The target is the protein-export protein SecB: MSEQNNTEMSFQIQRIYTKDISFEAPNAPQVFQKEWEPEVKLDLDTASSQLADDVYEVVLRVTVTATVGEDSAFLCEVQQAGIFSVGGIDGTQMAHCLGAYCPNILFPYARECITSLVARGTFPQLNLAPVNFDALFMNYLQQSEGAAQQQDA

The starting design is a 92-residue minibinder: GLARSFLRRLRRLFRRRDLDAEVEERDNIVRVTLPANQVERVFFVDQGGRLVLVFIFKDGNMLFMLADDDVKRYEIEEDDDGYVTVTIEFRQ

A model of the two together, with the target as the first chain:
Amino acid sequence: MSEQNNTEMSFQIQRIYTKDISFEAPNAPQVFQKEWEPEVKLDLDTASSQLADDVYEVVLRVTVTATVGEDSAFLCEVQQAGIFSVGGIDGTQMAHCLGAYCPNILFPYARECITSLVARGTFPQLNLAPVNFDALFMNYLQQSEGAAQQQDA
Amino acid sequence: GLARSFLRRLRRLFRRRDLDAEVEERDNIVRVTLPANQVERVFFVDQGGRLVLVFIFKDGNMLFMLADDDVKRYEIEEDDDGYVTVTIEFRQ
């Protein structure tokens, strides 16, 4: 008797796709003459929308800005999306799924796309630090659950 | 400078979301003001020695901005008028 209940959560990846990409190098070719010591900034945002009962699109947008000195070397942006079937969960579990679990699945695809675009600009490969969406979301949950519903101010 | 670069990144991200946010910069300080009724939580977190600004909106969407070691100090306030203000001072 391995099943303890008749209600189970379900999760399935229906499709993963790149929704949008952009790359620009506004100070080429002059930037190529500079010593490559970039300051790299990473921005991410997520958006989810319900397509049908238990079916959601999650879009992860990753924006990478590289500057050398005071000059922009490149700006690269990827919108990586997925269609997910998510059932048998609600409230906080659904928020975690759409806000952390799905973005964690999408991020490696977005990172690979960014790496390819940066290479097309003939810039050295970047070491994008891993982003742990679960850890970010867990900090939020811990503040809500473990601290008796305390709010950040 | 650092503040102006951060402001530019903020404006890009907020414009895409069609948020009713005011973002201003003066010297090395950036101030972001947005309606509290759109925001579930705003906080900074240290992830692997890097400071990350996190917005969680009431519709469940999230925004993450890597601030790194550019930030000297920061403050988050919610006023009685129903606005949340994030103030960030950058290194000179």
């Amino acid at each position: 008797m391995s099943e303890q209940n008749n209600t189970e959560m379900s999760f399935q990846i229906q499709r993963i796709y790149t929704k949008d990409i952009s790359f620009e190098a506004p100070n080429a070719p002059q930037v190529f003459q500079k010593e490559w010591e970039p300051e790299v900034k990473l921005d991410l945002d997520t958006a989810s929308s319900q397509l049908a009962d238990d079916v959601y699109e999650v879009v992860l947008r990753v924006t990478v800005t590289a500057t050398v000195g005071e000059d922009s070397a490149f700006l690269c942006e990827v919108q990586q999306a997925g269609i997910f079937s998510v059932g048998g969960i609600d409230g906080t579990q659904m928020a975690h799924c759409l806000g952390a679990y799905c973005p964690n699945i999408l991020f490696p695809y977005a990172r690979e796309c960014i790496t390819s675009l940066v290479a097309r600009g003939t810039f050295p490969q970047l070491n994008l630090a891993p982003v742990n969406f679960d850890a970010l979301f867990m900090n939020y949950l811990q503040q809500s659950e473990g601290a008796a519903q305390q709010q950040d101010a | 400078g650092l503040a102006r670069s951060f402001l530019r990144r903020l404006r890009r991200l907020f414009r895409r979301r069609d948020l009713d946010a005011e973002v201003e910069e003066r010297d090395n300080i950036v101030r972001v003001t947005l309606p509290a009724n759109q925001v579930e939580r705003v906080f900074f977190v240290d992830q692997g020695g890097r400071l990350v600004l996190v917005f969680i909106f009431k519709d469940g969407n999230m925004l993450f901005m890597l601030a790194d070691d550019d930030v000297k100090r920061y403050e988050i306030e919610e006023d009685d008028d129903g606005y949340v203000t994030v103030t960030i001072e950058f290194r000179q």

At the site, binder strand 5 pairs its backbone with SecB's L42, L44 and T46, and points side chains toward a hydrophobic patch around SecB's F133, L136 and F137. Binder helix 1 faces charged target residues, including K41, D43 and R61. All structures and outcomes here are computed rather than measured, so real binding may differ.

Binder R41, in strand 3, rests against SecB's Y140 and hydrogen-bonds to its Q143. What does R41Y do?

Prediction: The mutant ranks about level with the start, which remains the current lead. Tyrosine lies against both target residues without the hydrogen bond, suggesting that this bond matters little.

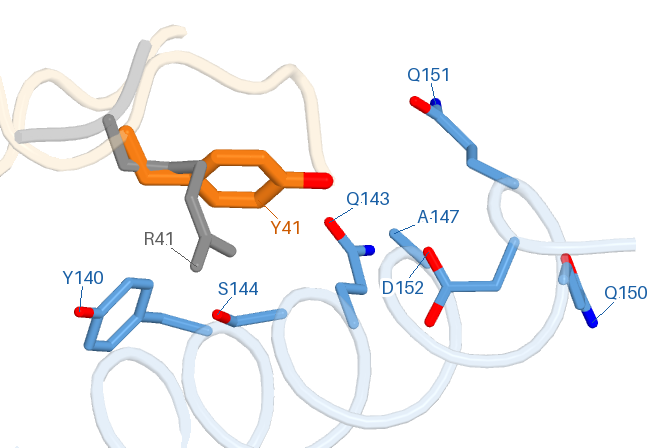
R41Y, with the old side chain gray, the new one orange, and target residues including Y140 and Q143 blue. Only one of the repeated predictions is pictured each time, with dashes for its possible hydrogen bonds; the text follows the consensus of the predictions, so the two can differ.

Binder F64, in strand 5, pairs with the backbone of SecB's L44 and nestles among its L44, F133 and L136. How does F64L fare?

Prediction: The replacement is computed to be strongly favorable and gives the new current lead. Leucine keeps the same partners. Binder E40 gains a hydrogen bond to target Y140, and binder M62 trades target G99 for L136. A smaller hydrophobic side chain may let the surrounding interface settle better.

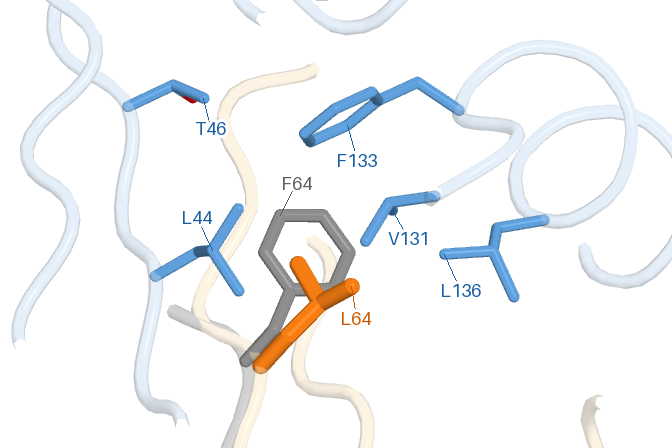
F64L among SecB's L44, F133 and L136.

On the same strand, binder N61 hydrogen-bonds to SecB's T46 and S48 and touches its A47. What follows from N61T?

Prediction: This mutant is far less likely to bind, by the model, and is dropped. Threonine only grazes target T46 and A47, and binder M62 loses target L136 and F137. The shorter, branched side chain probably cannot reach asparagine's hydrogen-bond partners, unsettling its neighbor too.

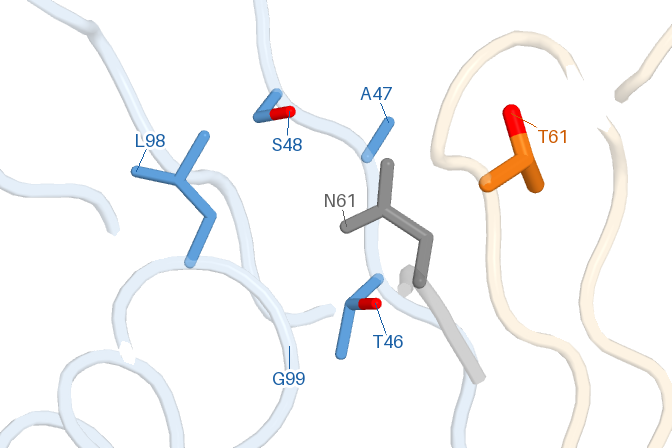
N61T beside SecB's T46, A47 and S48.

In the current lead, binder R41 contacts SecB's Y140 and S144 and bonds to the target backbone at Q143 and S144. What about R41H?

Prediction: The ranking hardly moves, and arginine stays. Histidine keeps only the contact with target Y140, so the hydrogen bonds again look dispensable.

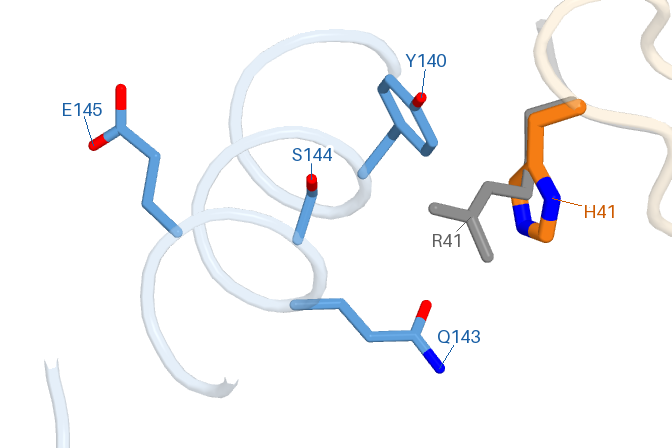
R41H near SecB's Y140, Q143 and S144.

Binder E75, in strand 6, leans on SecB's Q150. How does E75S compare?

Prediction: The replacement is computed to be neutral and is not kept. Serine scarcely reaches target Q150, a contact that seems to contribute little.

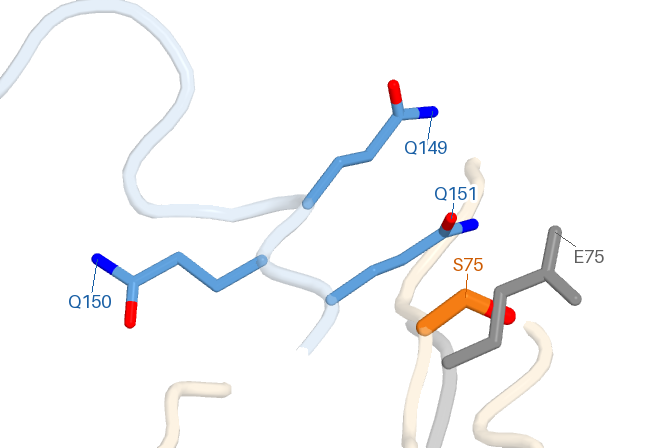
E75S alongside SecB's Q149, Q150 and Q151.

Binder L2, at the start of helix 1, has no lasting contact with SecB. What happens with L2R?

Prediction: Modelled binding is essentially unchanged, and the current lead stands. Arginine finds no steady partner either, which may explain the indifference.

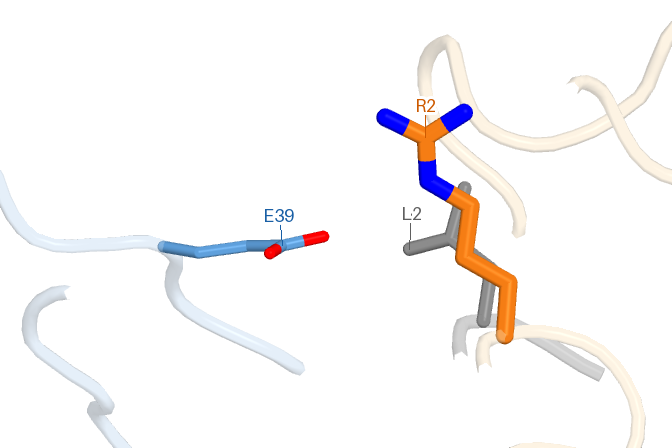
L2R with SecB's E39.

Binder M62, in strand 5, pairs with the backbone of SecB's T46 and touches its A100, L136 and F137. Where does M62F rank?

Prediction: It ranks lower, so methionine stays. Phenylalanine preserves the backbone pairing but lies against target T46 and F133 instead, and binder E40 loses its bond to target Y140. The rigid ring may fit this space less well than a flexible chain.

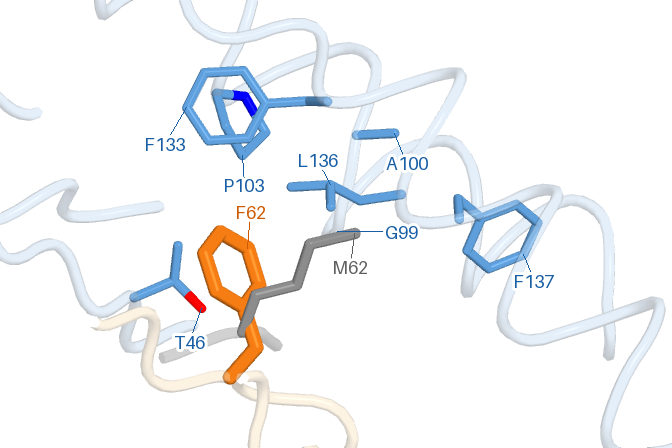
M62F amid SecB's T46, F133, L136 and F137.

Binder R16, in helix 1, sits against SecB's R61, another positive residue. What is the effect of R16Q?

Prediction: The replacement is predicted to weaken binding and is discarded. Glutamine removes the like-charge pairing and hydrogen-bonds to target R61 and E77, so local contacts do not explain the result. Distant losses, such as binder V54 leaving target L136, might contribute.

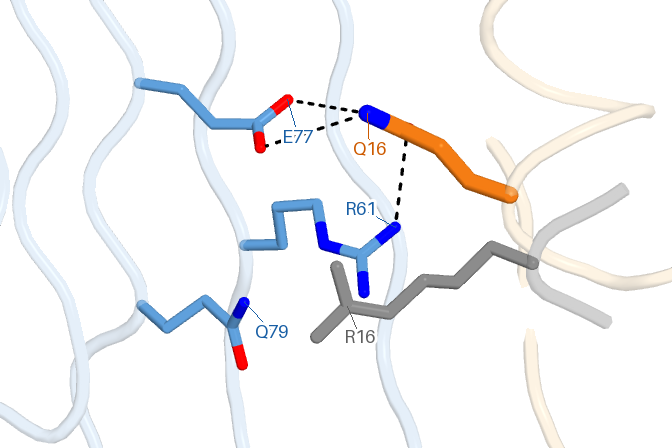
R16Q facing SecB's R61, E77 and Q79.

Binder V71, in a loop, touches SecB's terminal A153. Does V71L change anything?

Prediction: The mutant ranks about the same, and valine is retained. Leucine has no stable target contact, and binder D70 loses its salt bridge to target K41. Neither interaction appears decisive.

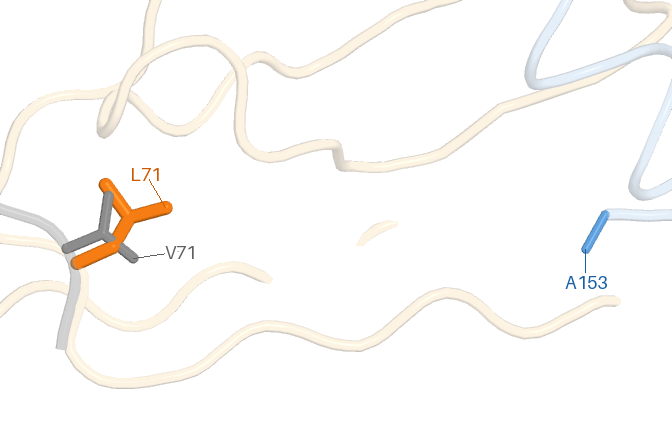
V71L with SecB's A153.

Binder V52, in strand 4, makes no consistent contact with the target. What comes of V52W?

Prediction: The replacement is predicted to strengthen binding and joins F64L in the current lead. Tryptophan reaches SecB's L42, L44 and V131. Its large ring probably covers hydrophobic surface beside the paired strands that valine is too short to reach.

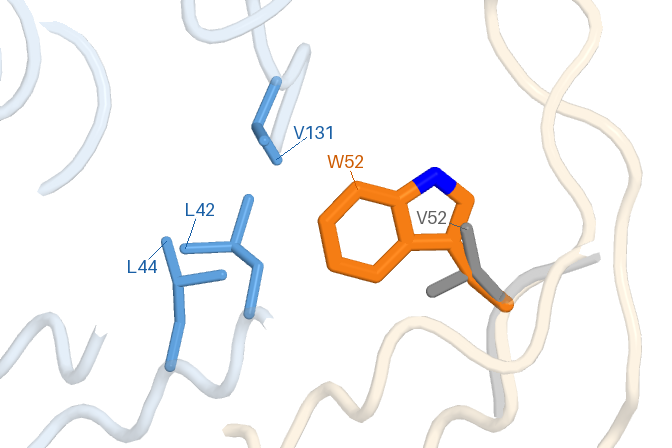
V52W beside SecB's L42, L44 and V131.

Binder R41 now lies against SecB's Y140 and E145. How does R41H fare in this setting?

Prediction: It is computed to make little difference and is left out. Histidine touches target Y140 and hydrogen-bonds to target Q143. Every side chain tried here keeps the Y140 contact, which may be why they rank alike.

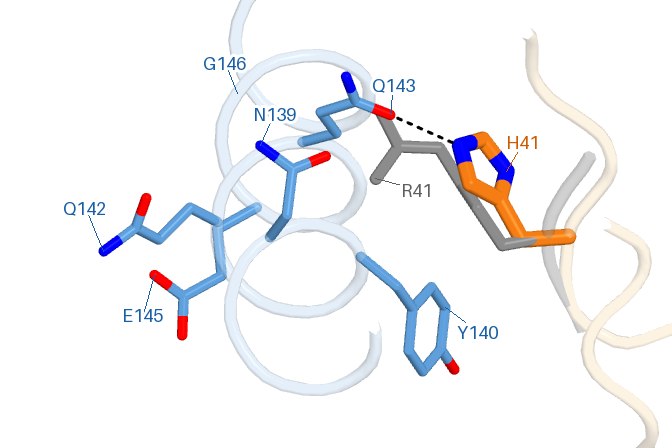
R41H near SecB's Y140, Q143 and E145.

Binder L2 still lacks a steady target partner. What does L2R do with binder W52 present?

Prediction: The mutant ranks roughly even with the current lead, which keeps leucine. Arginine now forms a salt bridge with SecB's E39, but a peripheral charge pair probably gains little in competition with water.

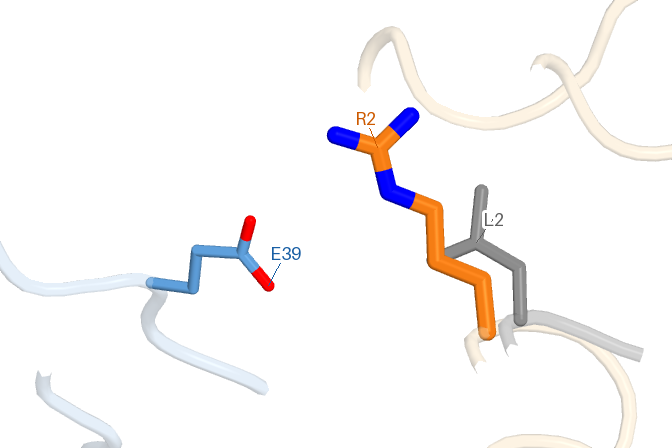
L2R and SecB's E39.

Binder L64 pairs with the backbone of SecB's L44 and contacts its L44, F133 and L136. What should we expect from L64N?

Prediction: The replacement is computed to be strongly unfavorable, and leucine stays. Asparagine holds the backbone pairing but loses the side-chain packing. It is close to leucine in size, so its polarity is the likely problem in this hydrophobic patch.

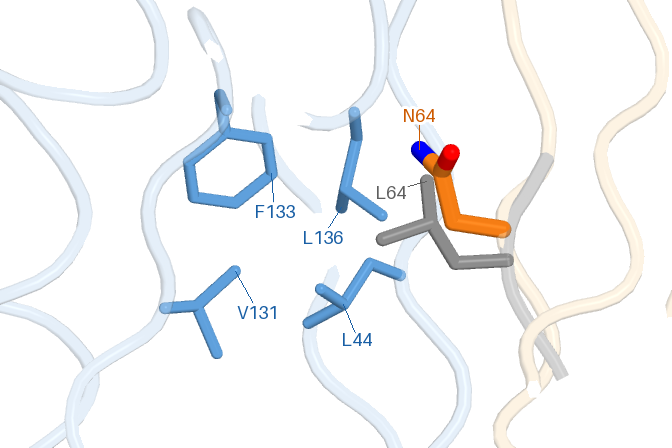
L64N among SecB's L44, F133 and L136.

Binder G48 sits in a loop without a regular target contact. How does G48N compare?

Prediction: The mutant is about as likely to bind, by the model, and is not carried forward. Asparagine touches SecB's P130, apparently too small an addition to matter.

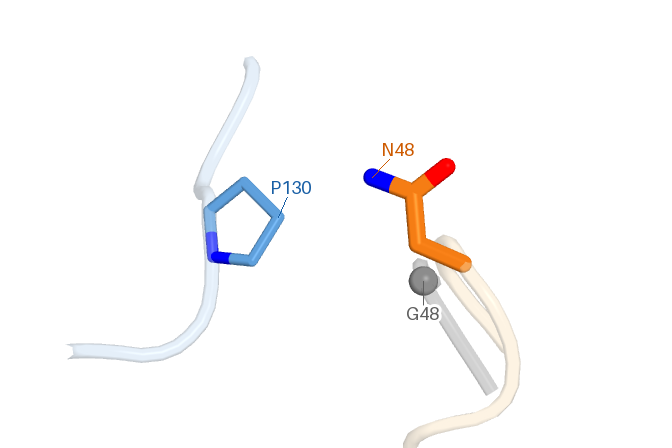
G48N next to SecB's P130.

Binder M62, still paired with SecB's T46, now rests on its F133, L136 and F137. What does M62Q bring?

Prediction: The mutant ranks lower and is set aside. Glutamine keeps the pairing and hydrogen-bonds to target T46 and the backbone of G99, but leaves the hydrophobic patch. The new bonds seem not to repay the lost packing.

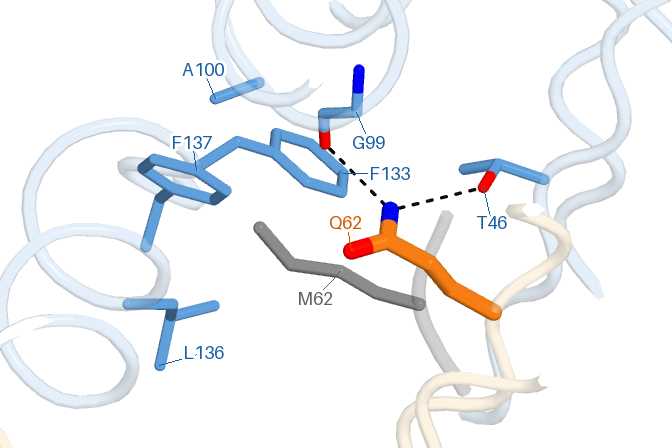
M62Q amid SecB's T46, G99, F133 and F137.

From that same methionine, with the same contacts, where does M62R lead?

Prediction: Modelled binding is about unchanged, and the current lead keeps methionine. Arginine also leaves the patch and bonds to the backbone of target G99, so the contacts do not explain why it fares better than glutamine. Its longer, flexible carbon chain might substitute more fully for methionine.

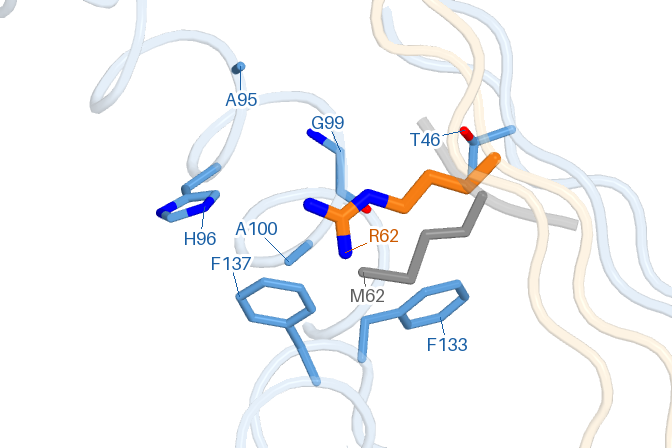
M62R near SecB's T46, A95, G99 and F137.

The best design overall carries V52W/F64L and ranks far higher than the start: GLARSFLRRLRRLFRRRDLDAEVEERDNIVRVTLPANQVERVFFVDQGGRLWLVFIFKDGNMLLMLADDDVKRYEIEEDDDGYVTVTIEFRQ

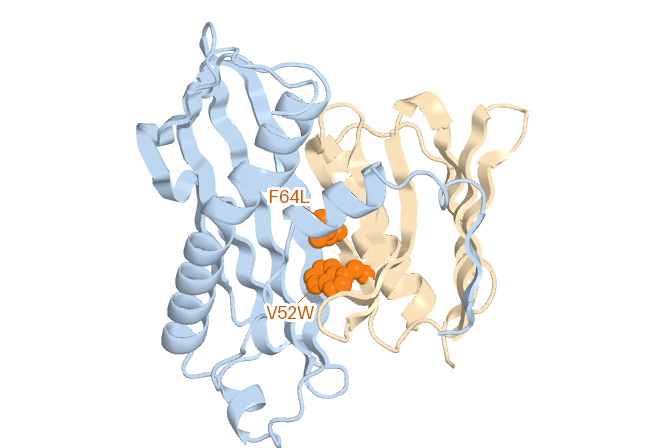
The final complex, with SecB pale blue, the binder pale orange and the V52W/F64L side chains as orange spheres.

What, then, does SecB want from a binder? The predictions favor a strand paired along the target's L42, L44 and T46, backed by well-fitted hydrophobic side chains. At binder position 64, leucine is much preferred to either bulkier phenylalanine or polar asparagine. At position 52, they favor tryptophan, which reaches the target's L42, L44 and V131.

They also favor keeping binder N61 with its hydrogen bonds, R16 despite its positive neighbor, and a long, flexible side chain at position 62, where methionine and arginine rank alike. The replacements to avoid are N61T and L64N above all, then M62F, M62Q and R16Q. Those tried at binder positions 2, 41, 48, 71 and 75 leave predicted binding much the same, even when they add a contact.